The target is acyl carrier protein from Chloroflexota.

Target sequence: MKRADLRRIVADVLEIDPELLQSGTDLTQIETFNSVAVLTLMIELDMQAGVKMLPEEASKLRLYGDIERVVERHGFELSD

Starting binder: NSRSERLEEQIERSVDRIVDYFRNNPEEKEKLLELFTEYVLEEIAAFAESEDDEERRKTFTEDSARFIKRIIEALEEAQ

The two are predicted to dock like this:
Amino acid sequence: MKRADLRRIVADVLEIDPELLQSGTDLTQIETFNSVAVLTLMIELDMQAGVKMLPEEASKLRLYGDIERVVERHGFELSD
Amino acid sequence: NSRSERLEEQIERSVDRIVDYFRNNPEEKEKLLELFTEYVLEEIAAFAESEDDEERRKTFTEDSARFIKRIIEALEEAQ
């Protein structure tokens, strides 16, 4: 899976510029990062990447890098 | 204008995508809604452990309930 593809998926859900998403970006400071975005993200990660995010993983998201770690935890390699 | 209005707009933009997903994946509907409910409950529990986030906990709970209600209504309309 390409890092840019993951960034595009997440940026589309949050309705922000993908260039704002770095591994250290604090999602909790983004106004659109709420339960609406989380369900939408769970759906899009399944549809586009086959990643089935667990509820515990979703509830612990703080940084964009946490989403990257979820993807890797589910067995997908992130590459440039 | 207000936080509630911005949330409602976000909900409406997301609901069509969610309903389309459930139409195309009807076998996933119950499972995903169960997982989402578990996520909401986990967040509420996490807020309860933090004394600094009481107002955020109430807001999160109300917003999630409104969203879930809207999803259920949209799914009933699609039948």

Changes in binding reflect how a computer model rates each variant's interface, so structures and outcomes alike are predicted, not measured.

## Design 1: E38P

In the binder's helix 2, Glu38 rests against target Pro55. What does proline do in its place?

Result: Computed binding goes down sharply, and the starting binder remains the working design. Pro38 makes no lasting contact, and binder Ser64 loses its hydrogen bond to target Ser35. Lacking a backbone amide hydrogen, proline probably disturbs the helix.

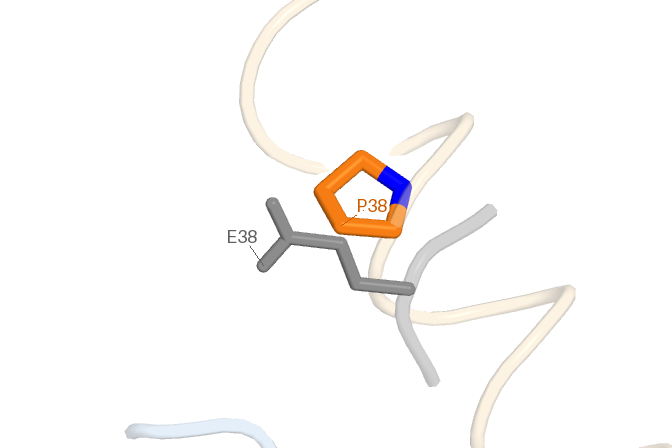
E38P, old side chain gray and new orange, with the old binder overlaid on the new pose; target residues, otherwise blue, are too distant to appear. Each close-up shows one of several predicted models, with close polar atoms joined by dashes; a bond that most other predictions lack is treated as absent in the text.

## Design 2: E42L/S64R

Binder Glu42 in helix 2 grazes target Ser59, while Ser64 in helix 3 hydrogen-bonds to target Ser35. How do leucine and arginine compare?

Result: The pair scores below the working design and is dropped. Leu42 packs against target Pro55 and Glu56, but Arg64 only brushes target Ser35. The lost hydrogen bond may outweigh the new packing, though the mutations cannot be judged separately.

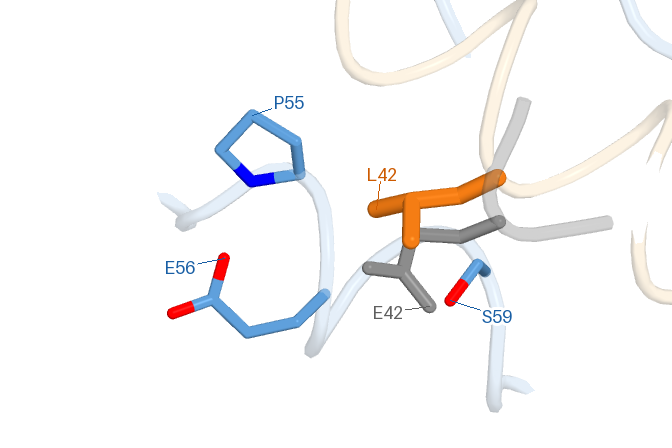
E42L beside target Pro55, Glu56 and Ser59.

## Design 3: S64E

What if binder Ser64, the hydrogen-bond partner of target Ser35, becomes glutamate?

Result: The modelled interface deteriorates, so serine stays. Glu64 keeps the bond, but binder Gln10 loses its hold on target Val36 and the backbone of target Thr32. Accommodating the longer side chain may cost contacts elsewhere.

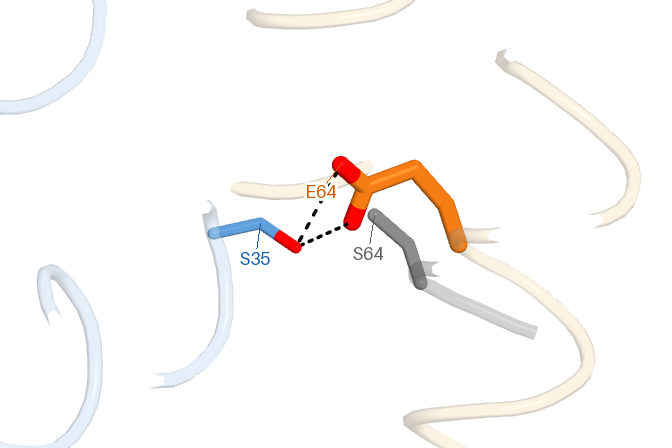
S64E next to target Ser35.

## Design 4: Y39L

From helix 2, binder Tyr39 spans target Ser35, Val38, Pro55, Ala58 and Ser59. How does leucine fare there?

Result: It comes out far behind in the prediction and is discarded. Leu39 reaches only target Ser35 and Val38, suggesting that it is too short to cover the surface beneath the aromatic ring.

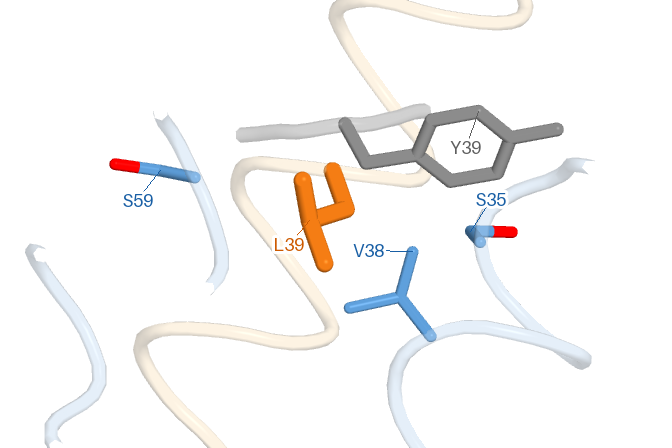
Y39L with target Ser35, Val38 and Ser59, the old binder overlaid on the new pose.

## Design 5: F36M

Binder Phe36 in helix 2 lies against target Ser35 and Leu39. How does methionine fare there?

Result: Computed binding goes up sharply, and this becomes the working design. Met36 contacts target Leu39, Met42 and Ile43, while binder Leu7 and Phe22 gain contacts with target Val36 and Ile43, respectively. A flexible, nonpolar chain probably fits this hydrophobic patch better than a rigid ring.

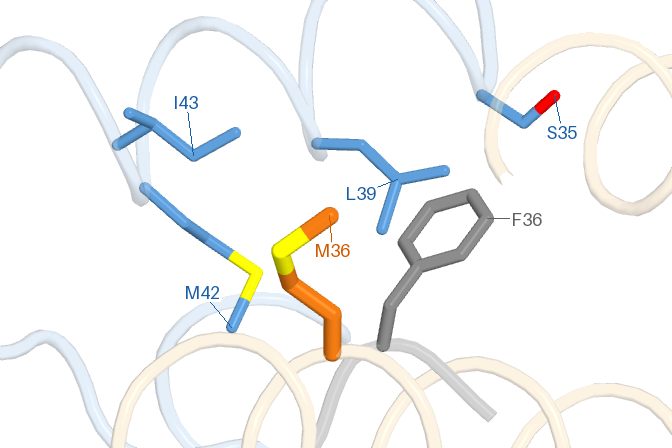
F36M among target Ser35, Leu39, Met42 and Ile43.

## Design 6: S64E

With Met36 in place, binder Ser64 still hydrogen-bonds to target Ser35. What does glutamate do in this setting?

Result: The variant scores far below the working design and is set aside. Glu64 touches target Ser35 without a hydrogen bond, and binder Leu7 and Gln10 come off target Val36. The site seems to suit a short polar side chain.

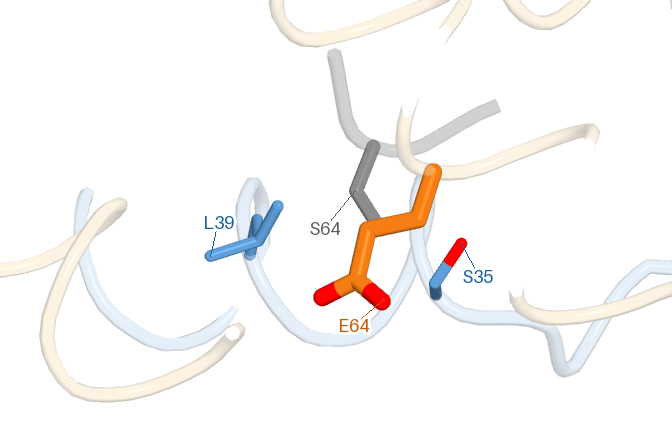
S64E near target Ser35 and Leu39.

## Design 7: Y21F/I68Y

Binder Tyr21 in helix 1 hydrogen-bonds to target Asp46 and lies against it and Met47. Binder Ile68 in helix 3 skims target Leu39. What follows from phenylalanine at 21 and tyrosine at 68?

Result: The modelled interface deteriorates greatly, and neither mutation is kept. Phe21 retains target Met47 but has no hydroxyl for Asp46, and Tyr68 finds no stable partner. The missing bond is a plausible cause, although the bulk at 68 could contribute.

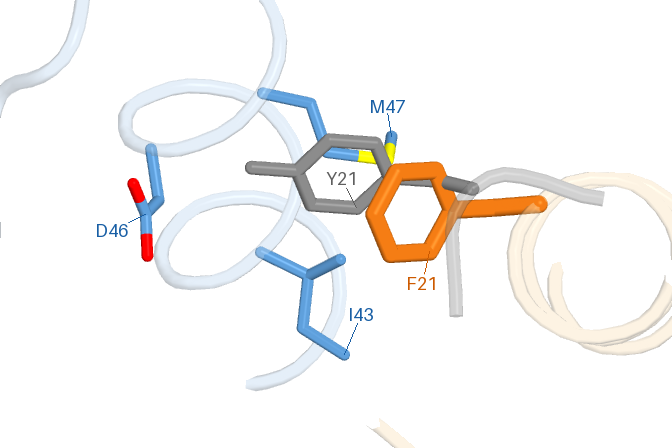
Y21F facing target Ile43, Asp46 and Met47.

## Design 8: F67M

In helix 3, binder Phe67 covers target Val36, Leu39 and Thr40. What happens with methionine?

Result: Computed binding goes down steeply, so phenylalanine stays. Met67 keeps target Val36 and Leu39 but misses Thr40, and binder Met36 loses target Met42. The broad ring probably fills this space more completely.

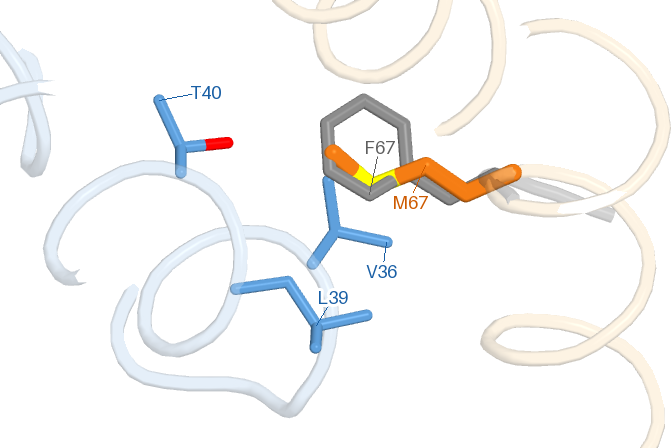
F67M against target Val36, Leu39 and Thr40.

## Design 9: R6Q/E42Q

Binder Arg6 in helix 1 forms a salt bridge with target Glu31, and binder Glu42 sits near target Glu56. What if both become glutamine?

Result: The pair comes out ahead in the prediction and joins F36M in the working design. Gln6 has no persistent contact, whereas Gln42 meets target Pro55 and hydrogen-bonds to target Ser59. Binder Glu43 also gains a bond to that serine. Trading charge repulsion for hydrogen bonding may explain the gain, but neither mutation is tested alone.

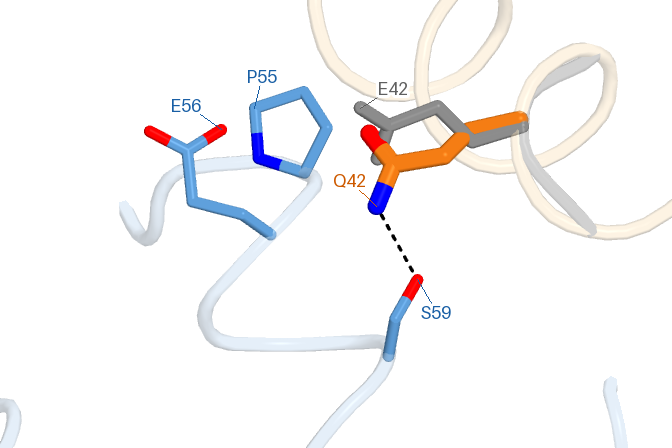
E42Q beside target Pro55, Glu56 and Ser59.

## Design 10: Y39L/S50R

Binder Tyr39 now touches target Val38, Leu39, Met42, Pro55, Ala58 and Ser59, while Ser50, in a binder loop, has no regular partner. How do leucine and arginine perform?

Result: They score far below the working design, which stands. The new leucine reaches only target Ser35, Val38 and Ser59, Arg50 stays unengaged, and the binder shifts position. Losing the ring is the likelier cause, given Design 4.

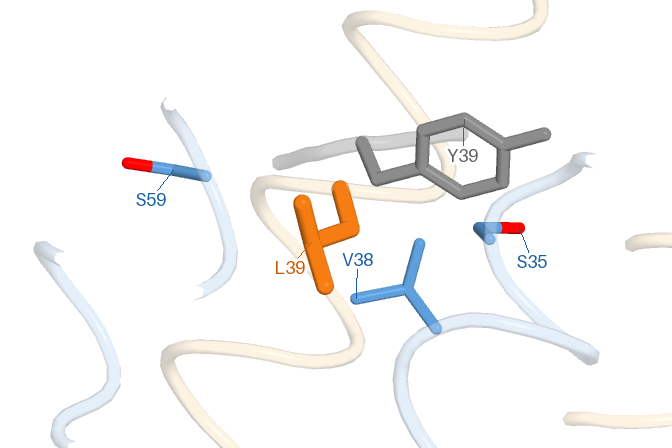
Y39L near target Ser35, Val38 and Ser59, the old binder superimposed on the new pose.

## Design 11: R56A

Binder Arg56 in helix 3 makes no consistent contact with the target. What is the effect of alanine?

Result: Computed binding is essentially unchanged, and the working design keeps arginine. Ala56 is equally unengaged, so this side chain probably contributes little to the interface.

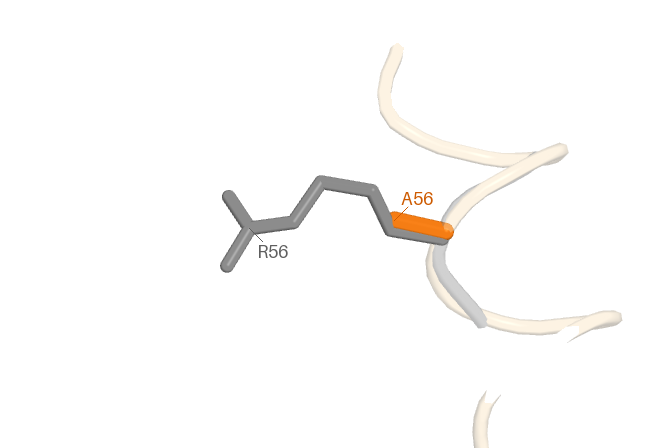
R56A, with no target residue near enough to show.

## Design 12: I11Y/V40W

Binder Ile11 in helix 1 touches target Val36, and Val40 in helix 2 touches target Leu39. What do tyrosine and tryptophan bring?

Result: The design falls far behind in the prediction and is dropped. Tyr11 still meets target Val36, but Trp40 has no settled contact, and the binder moves, taking its Leu7 and Gln10 off that valine. One or both rings may be too large.

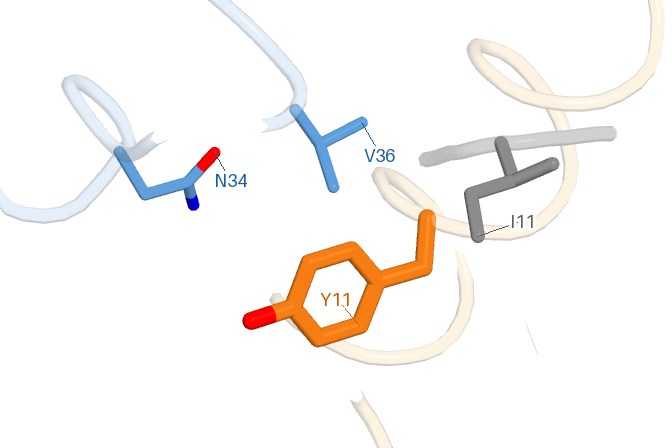
I11Y beside target Asn34 and Val36.

## Design 13: F22I/E43Y

Binder Phe22 in helix 1 leans on target Ile43, and Glu43 in helix 2 hydrogen-bonds to target Ser59. How do isoleucine and tyrosine compare?

Result: Computed binding goes far down, and both are discarded. Ile22 loses contact, while Tyr43 lies across target Val38, Leu39, Ala58 and Ser59 without the hydrogen bond. The binder repositions, and its Tyr21 leaves target Asp46. The new packing apparently cannot offset these losses.

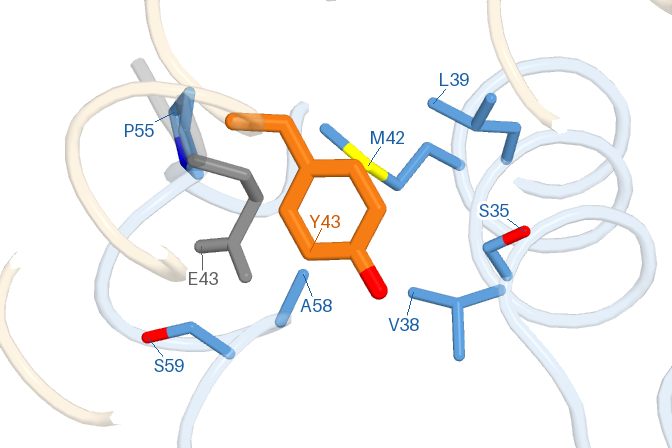
E43Y amid target residues including Val38, Leu39, Ala58 and Ser59, the old binder overlaid on the new pose.

## Design 14: D20R/S64E

Binder Asp20 in helix 1 has no regular target partner, and binder Ser64 bonds to target Ser35. What happens with arginine at 20 and glutamate at 64?

Result: The modelled interface deteriorates markedly, leaving the working design in place. Arg20 remains unengaged, Glu64 hardly reaches target Ser35, and binder Phe22 leaves target Ile43. Designs 3 and 6 suggest that S64E accounts for much of this.

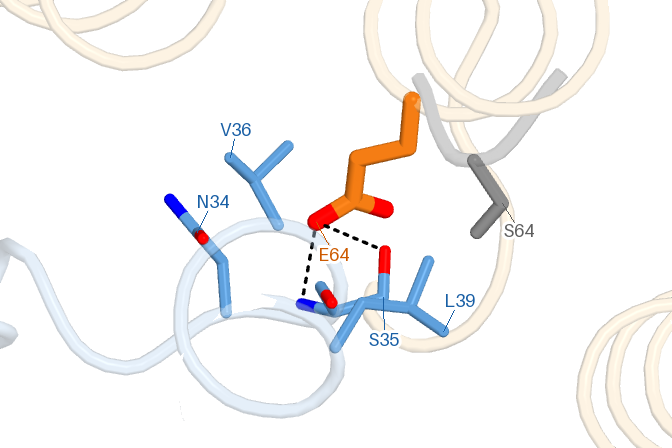
S64E with target Asn34, Ser35, Val36 and Leu39.

## Design 15: I18L/E43A

Binder Ile18 in helix 1 contacts target Ile43, while binder Glu43 bonds to target Ser59. What comes of leucine at 18 and alanine at 43?

Result: This pair scores far below the working design and is not kept. Leu18 preserves its contact, but Ala43 settles against target Met42 and Pro55 as the binder shifts. Binder Arg17 and Tyr21 lose their bonds to target Glu44 and Asp46. Binder Glu43 may help set the orientation, though its role is not isolated.

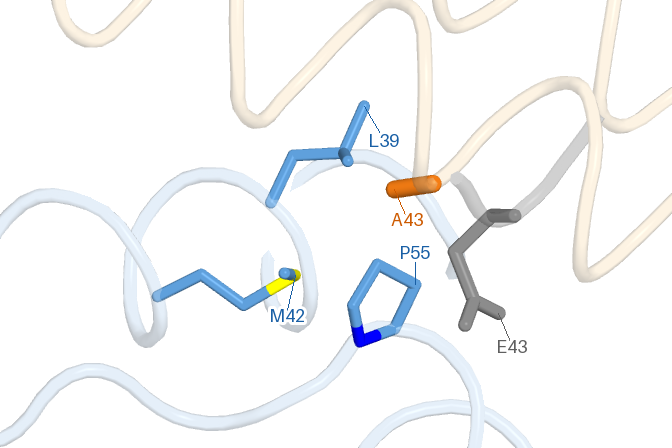
E43A with target Leu39, Met42 and Pro55, the old binder superimposed on the new pose.

## Design 16: R17K/F22P

In helix 1, binder Arg17 forms a salt bridge with target Glu44, and Phe22 touches target Ile43. How do lysine and proline fare?

Result: Computed binding goes down heavily, so neither is adopted. Lys17 bonds to the backbone of target Asp12 instead, and Pro22 makes no lasting contact. The lost salt bridge, lost packing and helix strain from proline could all contribute.

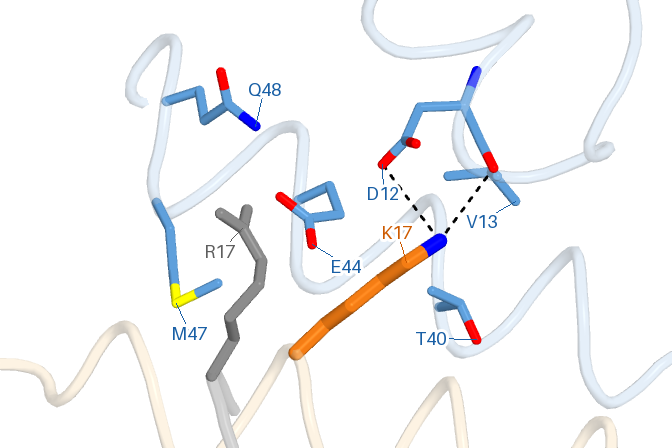
R17K among target residues including Asp12, Thr40, Glu44 and Met47.

## Design 17: Y39L

Binder Tyr39 still stretches from target Val38 and Met42 to Pro55 and Ser59. What does leucine alone do in the current working design?

Result: It comes out far behind in the prediction, and tyrosine stays. Leucine touches just target Ser35, Val38 and Ser59, and the binder is displaced, supporting the idea that the ring anchors helix 2.

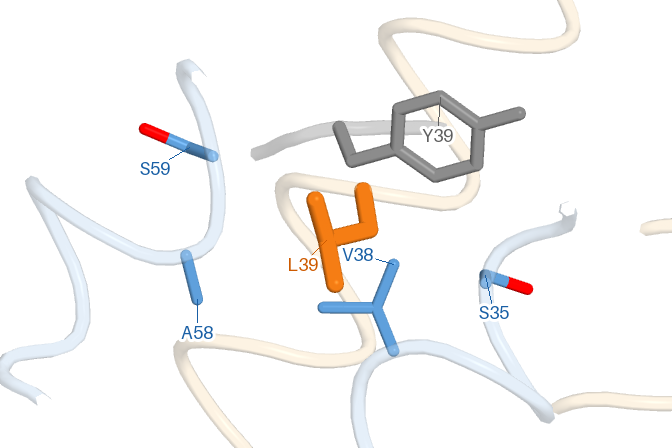
Y39L with target Ser35, Val38, Ala58 and Ser59, the old binder overlaid on the new pose.

## Design 18: Q42V

Binder Gln42 rests on target Pro55 and hydrogen-bonds to target Ser59. What changes with valine?

Result: The variant scores below the working design and is dropped. Val42 only grazes both partners, suggesting that glutamine's reach and amide matter beyond its lack of charge.

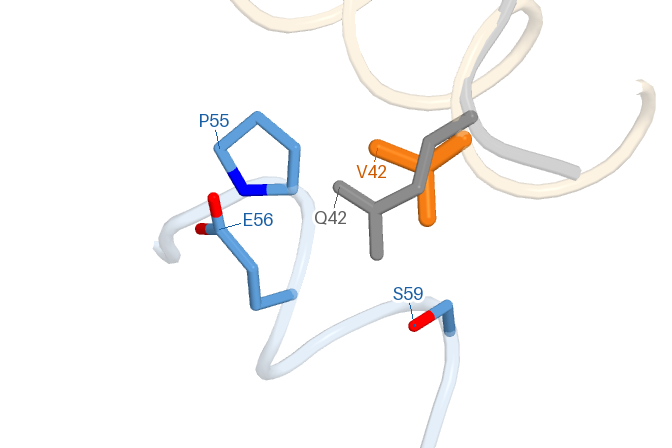
Q42V beside target Pro55, Glu56 and Ser59.

## What this target wants

The best design overall is Design 9, which carries R6Q/F36M/E42Q and comes out far ahead of the starting binder in the prediction.

Final binder: NSRSEQLEEQIERSVDRIVDYFRNNPEEKEKLLELMTEYVLQEIAAFAESEDDEERRKTFTEDSARFIKRIIEALEEAQ

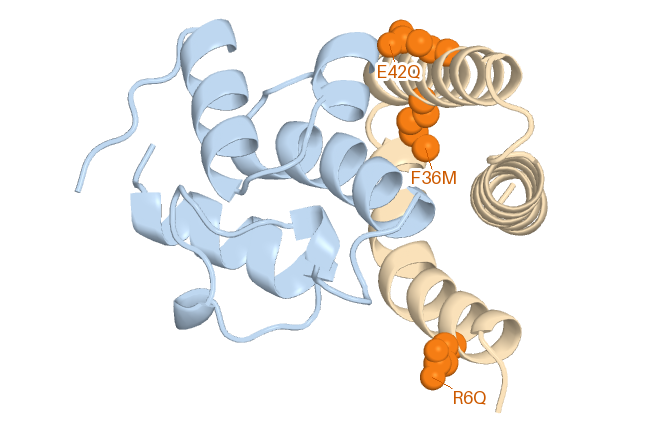
The final complex, target pale blue and binder pale orange, with the R6Q/F36M/E42Q side chains as orange spheres.

The predictions favor closely fitted nonpolar side chains over target Val36, Leu39, Met42 and Ile43. On the binder, that means flexible methionine at 36, phenylalanine at 67, and tyrosine at 39 to reach across to target Pro55 and Ser59. Shape matters locally, since the same phenylalanine-to-methionine mutation raises computed binding at 36 and lowers it at 67.

Around this core, the predictions favor polar partners of suitable length: a small serine at binder position 64 for target Ser35, and a neutral glutamine at 42 for target Ser59. Binder Arg17, Tyr21 and Glu43, paired with target Glu44, Asp46 and Ser59, also appear worth keeping, though that evidence comes from double mutations.

The predictions disfavor leucine at binder position 39, valine at 42, long charged residues at 64 and proline in the contacting helices. Less certainly, they also argue against removing the ring at 22 or adding bulky rings at 11 and 40.